Mutating a minibinder against a DUF1236 domain-containing protein

The target was a DUF1236 domain-containing protein from an Alphaproteobacteria bacterium.

Target sequence: MRAAFSLAGLALLLGPAQAQDTKLTIQPGHGKVIQEYVVTERVQPVTVTIPLEIGATIPDGLKLAPVPLGMVAKVPEVRNYEYFVAGSKVVFVEPYTRKILQIVQ

Starting minibinder sequence: SEELRKHLNKVEEALNYVRQQDPEEDPEKYEEKMYEVTVQLFYIHREVEDKEKKAKVEAFNKSYQPADAAPEEEQKAKLEEIAKKFKELKEELQ

Modelled complex:
Amino acid sequence: MRAAFSLAGLALLLGPAQAQDTKLTIQPGHGKVIQEYVVTERVQPVTVTIPLEIGATIPDGLKLAPVPLGMVAKVPEVRNYEYFVAGSKVVFVEPYTRKILQIVQ
Amino acid sequence: SEELRKHLNKVEEALNYVRQQDPEEDPEKYEEKMYEVTVQLFYIHREVEDKEKKAKVEAFNKSYQPADAAPEEEQKAKLEEIAKKFKELKEELQ
Repeated sequence: MRAAFSLAGLALLLGPAQAQDTKLTIQPGHGKVIQEYVVTERVQPVTVTIPLEIGATIPDGLKLAPVPLGMVAKVPEVRNYEYFVAGSKVVFVEPYTRKILQIVQ
Repeated sequence: SEELRKHLNKVEEALNYVRQQDPEEDPEKYEEKMYEVTVQLFYIHREVEDKEKKAKVEAFNKSYQPADAAPEEEQKAKLEEIAKKFKELKEELQ
């Protein structure tokens, strides 16, 4: 009874420290799923007067919402962020810094 | 503050639920409670003014991830550790 104590497998679990949630990559095909979700669920758009670009900081007056669980279930990579809809764009925001991480159009 | 205490209690209640419940009995509610922890920690971060405490809340929420393909026993063990760390965080924030 000796093969139960392998240490080699644990080293493979240390990599997630480099996969910071400060960068959001939308998987292929998930942009369409997100757009369809916001149309189907009739998510209310927000009027925005600032330029929307990755890295821009969202002012405190603009309300952010947690990503709905129905969207997280289909697009798990957006789980740790907040969002809003502006026109045809779905904007994902880092909740701690309020910086735009990704825009789905 | 009273808002901070309410959010902290909601995290603790959600963690207690998922620690004690069989996810197969009500998978949708189980996932809802798991996600509630993440969302409530966004709100806790907003309520905390101290920069160092904000960083601890952020770090805790980023370390809290459901084990994707892990067996149920491993997930439950991780949830016990998370609940213990959250109790320590809760006491520090109050």

The structures and binding effects described here are computed predictions, not measurements, and may be mistaken.

The first mutant, Lys62→Ala in the binder's third helix, was predicted to be very harmful. The lysine had formed a salt bridge with the target's Asp21 and rested against its Tyr96. Alanine has neither the charge nor the reach to do the same, which may be why no reliable binding arrangement emerged. The starting design remained the running best.

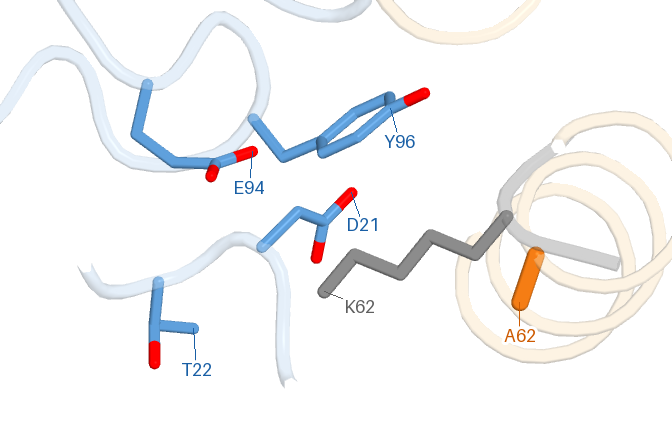
Lys62→Ala on the earlier design's pose, with the old side chain in gray, the new one in orange, and target residues Asp21, Thr22, Glu94 and Tyr96 in blue. Only one of the repeated predictions is pictured each time, with dashes for its possible hydrogen bonds; a bond that most other predictions lack is treated as absent in the text.

Lys62→Leu, at the same position, also brought a large predicted loss. Leucine keeps much of lysine's hydrocarbon bulk, yet the binder again could not be placed with confidence. Together, the two mutants suggested that the starting design relied on the positive charge that paired with target Asp21.

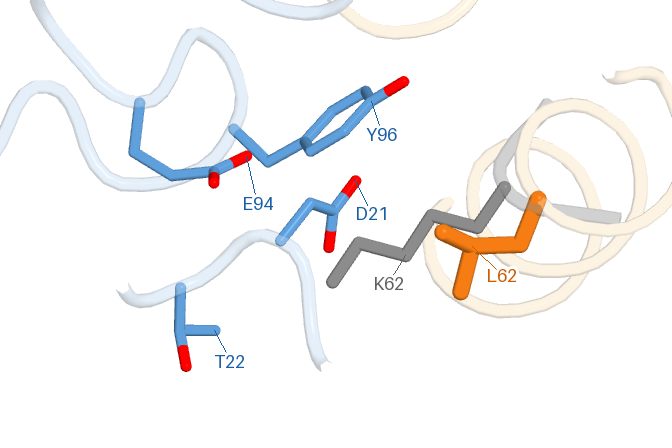
Lys62→Leu on the earlier design's pose, with target Asp21, Thr22, Glu94 and Tyr96.

Gln65→Leu, a turn further along the third helix, made a poorer predicted binder. Both side chains only grazed target Asn80, but the binder shifted. Its Asp68 gained a salt bridge with target Arg79, while its Thr38 lost a hydrogen bond to that arginine and its Tyr35 left target Val72. The cost may have come from this rearrangement.

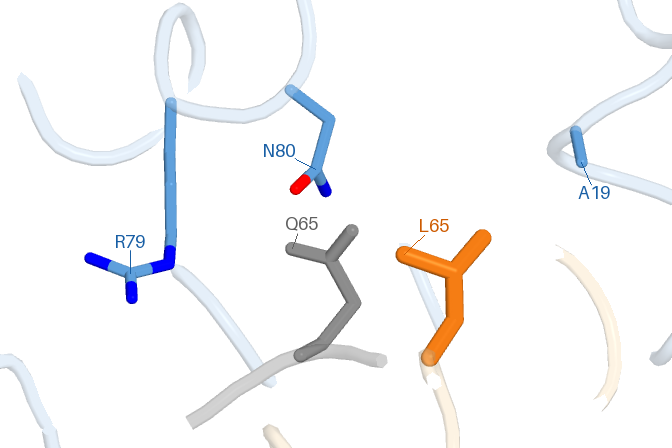
Gln65→Leu, shown with target Ala19, Arg79 and Asn80.

With Val39→Leu in the second helix, the modelled interaction got much weaker. Leucine lay against target Pro66 as valine had, but the binder moved, and target Arg79 lost its packing with binder Tyr35 and its hydrogen bond with binder Thr38. New salt bridges elsewhere did not compensate. The longer side chain may have been too much for a snug spot.

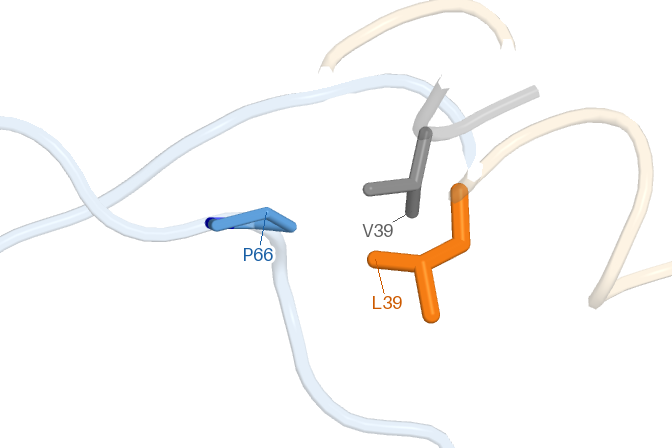
Val39→Leu beside the target's Pro66.

Gln65→Phe was predicted to be strongly deleterious. The ring made fuller contact with target Asn80 than glutamine had, but in the shifted complex binder Tyr35 no longer lay against target Val72 and Arg79, and binder Thr38 lost its hydrogen bond to that arginine. A closer local fit seemed to come at the expense of the second helix.

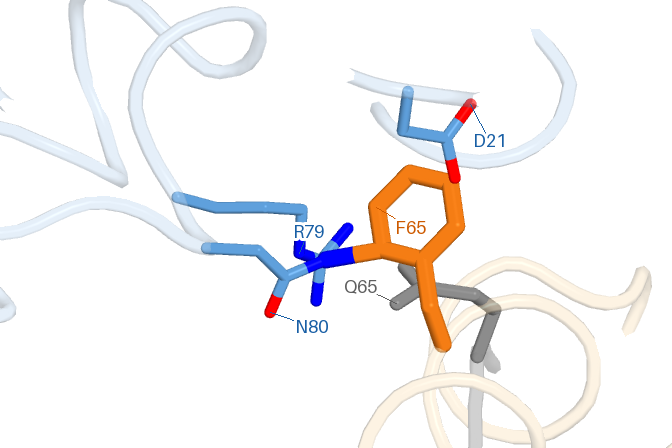
Gln65→Phe with target Asp21, Arg79 and Asn80, the old binder overlaid on the new pose.

Tyr35→Lys, in the second helix, gave a far poorer predicted binder. The tyrosine had hydrogen-bonded to the backbone of target Val67 and nestled among the target's Leu69, Val72 and Arg79. With lysine, no dependable complex was found. A flexible, charged chain is probably a poor substitute for a ring on this largely hydrophobic patch, especially beside an arginine.

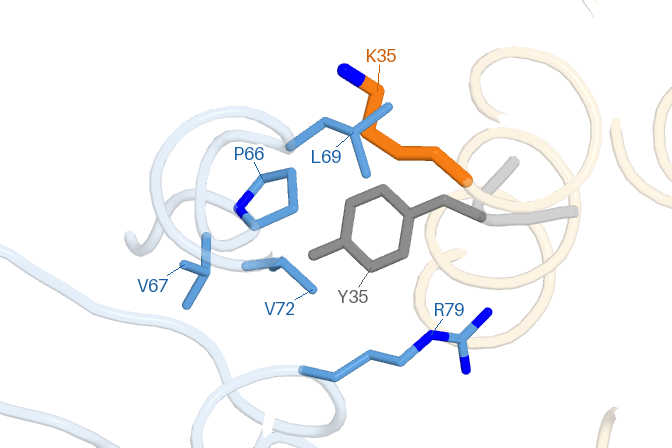
Tyr35→Lys on the earlier design's pose, among target Pro66, Val67, Leu69, Val72 and Arg79.

The next mutant combined Thr38→Ala in the second helix with Tyr64→Trp in the third, for a large predicted loss. Alanine could not keep threonine's hydrogen bond to target Arg79, and where the tyrosine had brushed that arginine, tryptophan found no lasting contact. The binder also shifted, taking its Tyr35 away from target Val72. Neither mutation was tried alone, so the blame could not be divided.

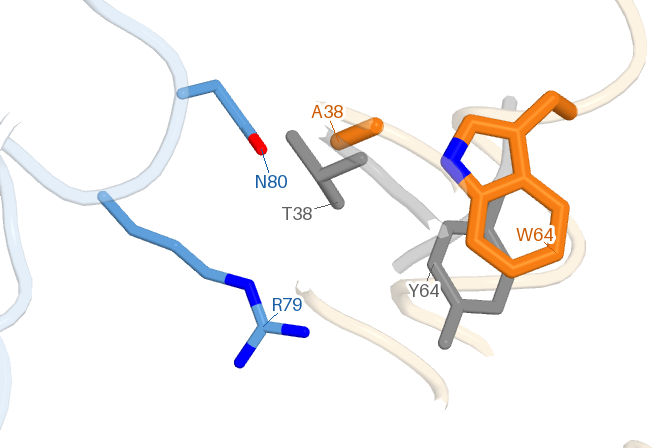
Thr38→Ala and Tyr64→Trp, with target Arg79 and Asn80.

Phe42→Pro, in the second helix, was predicted to be beneficial. Phenylalanine had touched the target's Asn80, Glu82, Pro95 and Tyr96, of which proline kept Pro95 and Tyr96. As the binder resettled, its Asn61 leaned on target Tyr96, its Asp68 paired with target Arg79, and its Glu58 moved away from the like charge of target Glu94. Proline usually strains a helix, so the benefit may have come from this repositioning more than from local fit. The mutant became the running best.

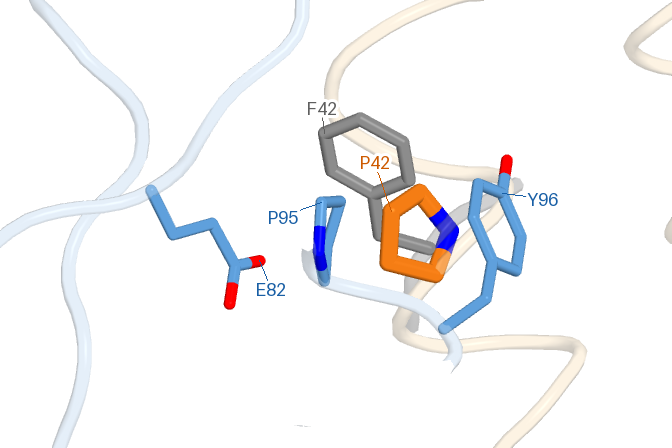
Phe42→Pro with target Glu82, Pro95 and Tyr96, the old binder overlaid on the new pose.

Tyr35→Gly together with Thr38→His made the modelled interaction much weaker. The tyrosine had engaged the target's Val67, Leu69 and Arg79, and the threonine now sat against its Asn80. Without them, the binder had no convincing position on the target. Losing the ring was a plausible cause, though glycine's tendency to loosen helices or histidine's bulk could have contributed.

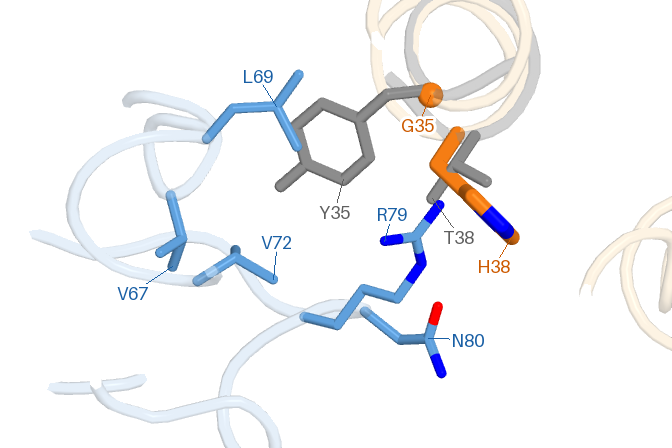
Tyr35→Gly and Thr38→His on the earlier design's pose, with target Val67, Leu69, Val72, Arg79 and Asn80.

Gln65→Arg produced a predicted gain. Where glutamine had hardly reached target Asn80, arginine lay against it and formed a salt bridge with target Asp21. Binder Tyr35 also regained target Val72. Unlike leucine and phenylalanine, arginine offers a positive tip as well as a surface for packing, which probably made the difference. It joined Pro42 in the running best.

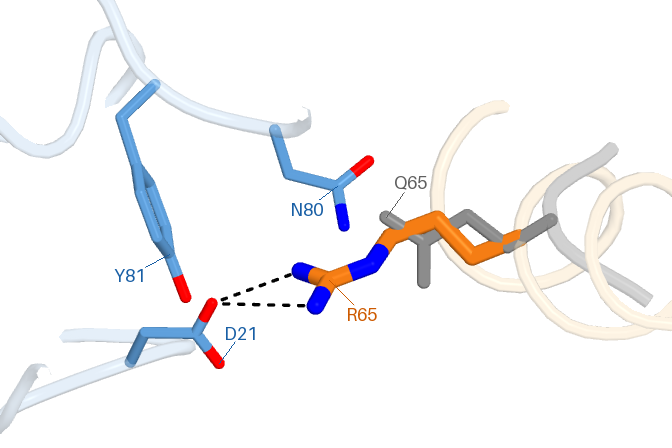
Gln65→Arg near target Asp21, Asn80 and Tyr81.

His45→Val in the second helix, paired with Asp68→Glu in the third, was predicted to be harmful. Each new residue kept its predecessor's role, valine against target Tyr96 and glutamate in a salt bridge with target Arg79. The likelier cost lay elsewhere: binder Arg65 lost its salt bridge with target Asp21, and binder Tyr35 lost both target Val72 and a hydrogen bond to the backbone of target Arg79.

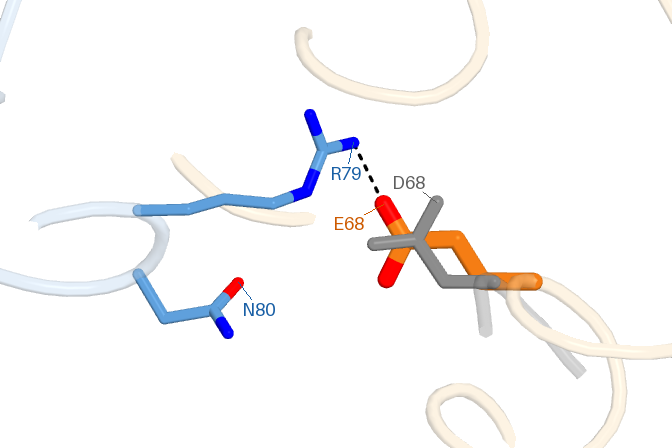
Asp68→Glu with the target's Arg79 and Asn80.

Asn61→Ala, in the third helix, was predicted to be neutral. Alanine gave up a hydrogen bond to target Tyr96 but still touched that residue, while binder Pro42 and Lys62 picked up contacts with target Glu82 and Gln18, respectively. The hydrogen bond was apparently dispensable, or its loss was offset. The running best kept Asn61.

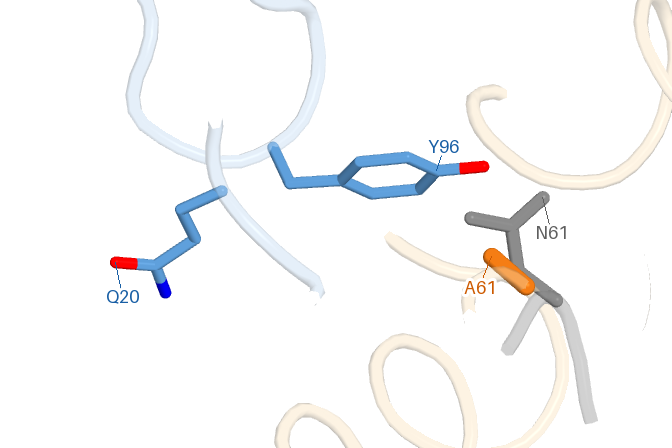
Asn61→Ala alongside target Gln20 and Tyr96.

Pro42→Trp yielded a poorer predicted binder. Tryptophan kept proline's contacts with target Pro95 and Tyr96 and spread onto the target's Pro66, Asn80, Tyr81 and Glu82. However, binder Tyr35 lost its hold on target Val72 and the backbone of target Arg79, and binder Asn61 stopped packing against target Tyr96. Making room for so large a ring may have cost more than its contacts returned.

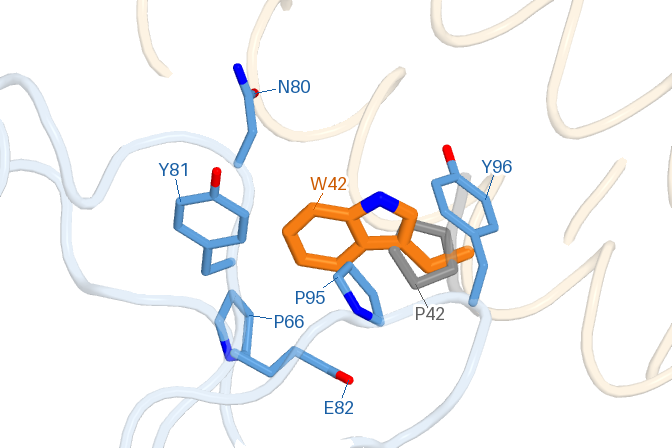
Pro42→Trp among target Pro66, Asn80, Tyr81, Glu82, Pro95 and Tyr96.

Glu58→Arg, in the third helix, left the modelled interaction about as strong as before. Glutamate had only skimmed target Gln20 and Tyr96, whereas arginine rested on that tyrosine and formed a salt bridge with target Asp21. Binder Arg65 already paired with that aspartate, so another partner perhaps added little. The mutation was not carried forward.

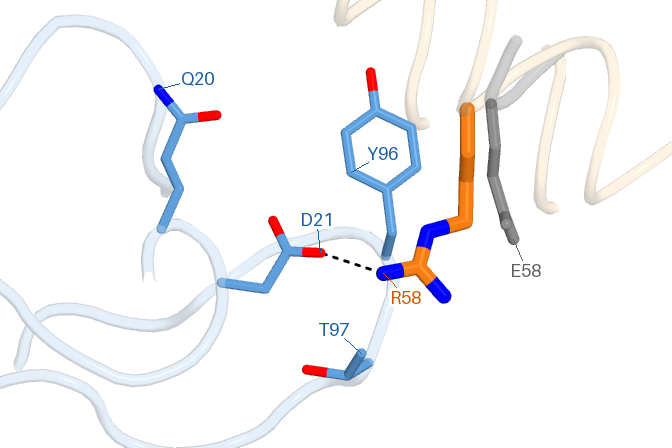
Glu58→Arg with target Gln20, Asp21, Tyr96 and Thr97.

Glu32→Met and Tyr35→Glu, both in the second helix, were together predicted to be highly deleterious. Both original residues had touched target Leu69, and the tyrosine had also hydrogen-bonded to the target backbone at Val67 and Arg79. No trustworthy complex emerged. The methionine's share was unknown, but the same had happened with each earlier mutant lacking Tyr35.

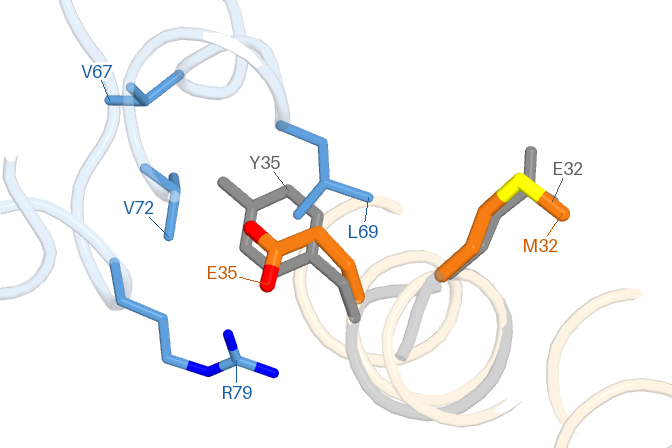
Glu32→Met and Tyr35→Glu on the earlier design's pose, with target Val67, Leu69, Val72 and Arg79.

Glu31→Asp in the second helix, combined with Glu58→His in the third, was predicted to be helpful. Aspartate kept the salt bridge with target Arg79 using a shorter chain, and histidine settled against target Tyr96, which glutamate had scarcely reached. Binder Pro42 gained contact with target Glu82, although binder Tyr35 lost its hydrogen bond to the backbone of target Arg79. A less flexible salt bridge, the new ring contact or both could have been responsible. Both mutations entered the running best.

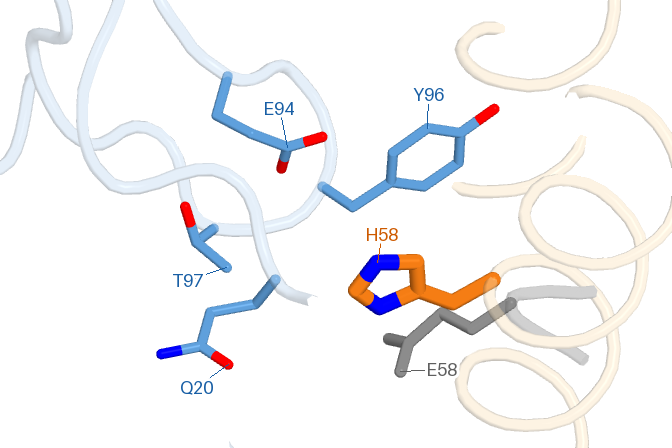
Glu58→His with target Gln20, Glu94, Tyr96 and Thr97.

Leu41→Glu in the second helix, with Arg65→Ala in the third, caused a large predicted loss. Binder position 41 stayed at the fringe of target Tyr96, but alanine lost the arginine's contacts with target Asp21 and Asn80. The binder shifted, and its Asp31 parted from target Arg79. Removing the arginine was the more evident suspect, though the added glutamate could not be ruled out.

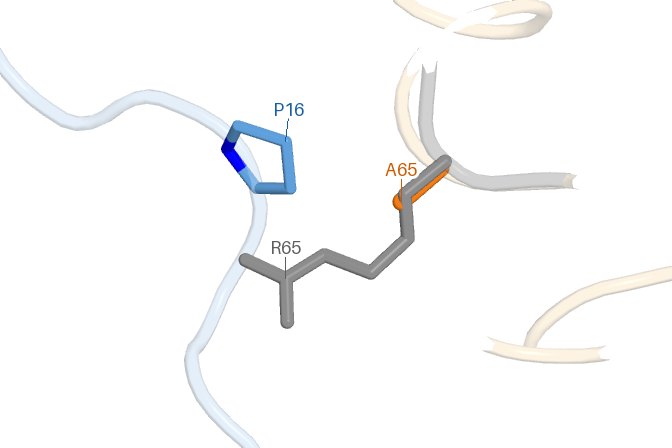
Arg65→Ala with target Pro16, the old binder overlaid on the new pose.

Pro42→Phe, which restored the starting residue, was predicted to be harmless but no improvement. The ring added contacts with the target's Pro66, Asn80 and Tyr81, and as the binder moved, its Lys62 formed a salt bridge with target Asp21. The contacts did not explain the tie, but proline's earlier advantage seemed to depend on the surrounding sequence. The running best kept Pro42.

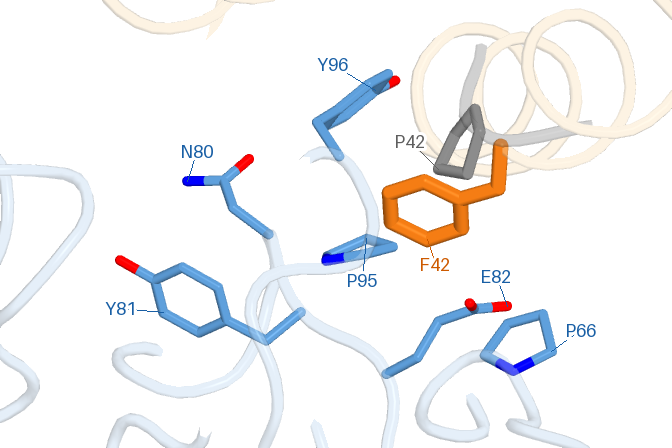
Pro42→Phe among target Pro66, Asn80, Tyr81, Glu82, Pro95 and Tyr96.

With Asp31→Ile and Arg65→Tyr, the modelled interaction got weaker. Isoleucine traded the salt bridge with target Arg79 for contacts with the target's Ser6, Leu10 and Leu69. Tyrosine touched target Ala19 and Asn80 but could not keep the salt bridge with target Asp21. Binder His58 and Lys62 engaged that aspartate in the shifted complex, which may have cushioned the loss.

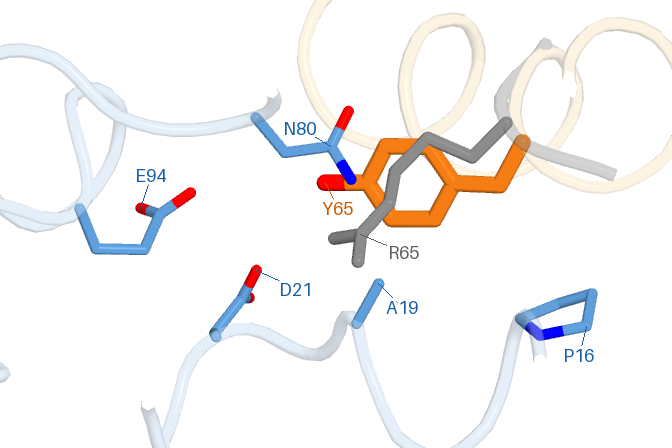
Arg65→Tyr with target Pro16, Ala19, Asp21, Asn80 and Glu94, the old binder overlaid on the new pose.

The best design overall carried Glu31→Asp, Phe42→Pro, Glu58→His and Gln65→Arg. It was a far better predicted binder than the starting design, and its interface was modelled with confidence.

Final sequence: SEELRKHLNKVEEALNYVRQQDPEEDPEKYDEKMYEVTVQLPYIHREVEDKEKKAKVHAFNKSYRPADAAPEEEQKAKLEEIAKKFKELKEELQ

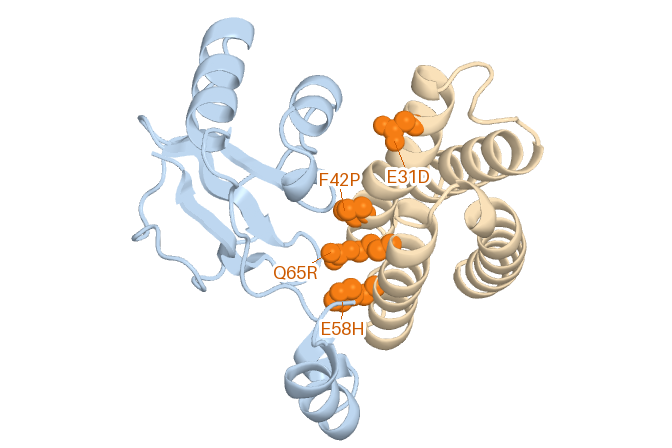
The whole final complex, with the target in pale blue, the binder in pale orange and the side chains that differ from the start as orange spheres.

The predictions favored a binder anchored by tyrosine at position 35, lying against the target's Leu69, Val72 and Arg79 and hydrogen-bonding to its backbone at Val67. Around that anchor they favored complementary charges: acidic binder residues at 31 and 68 for target Arg79, and a positive partner for target Asp21, supplied by Lys62 at the start and Arg65 at the end. Binder Arg46 also paired with target Glu82, though it was never varied.

For packing, the favored design had a compact valine at binder position 39 against target Pro66, and gathered its Pro42, His45, His58 and Asn61 around target Tyr96. That group allowed some freedom, since alanine at 61 and, in the final background, phenylalanine at 42 were predicted to be neutral. The predictions argued against replacing binder Tyr35, putting hydrophobic residues at 65, removing the charge facing target Asp21, and enlarging position 39 to leucine or 42 to tryptophan. Extra contact at one position tended not to pay when it unsettled the rest of the interface.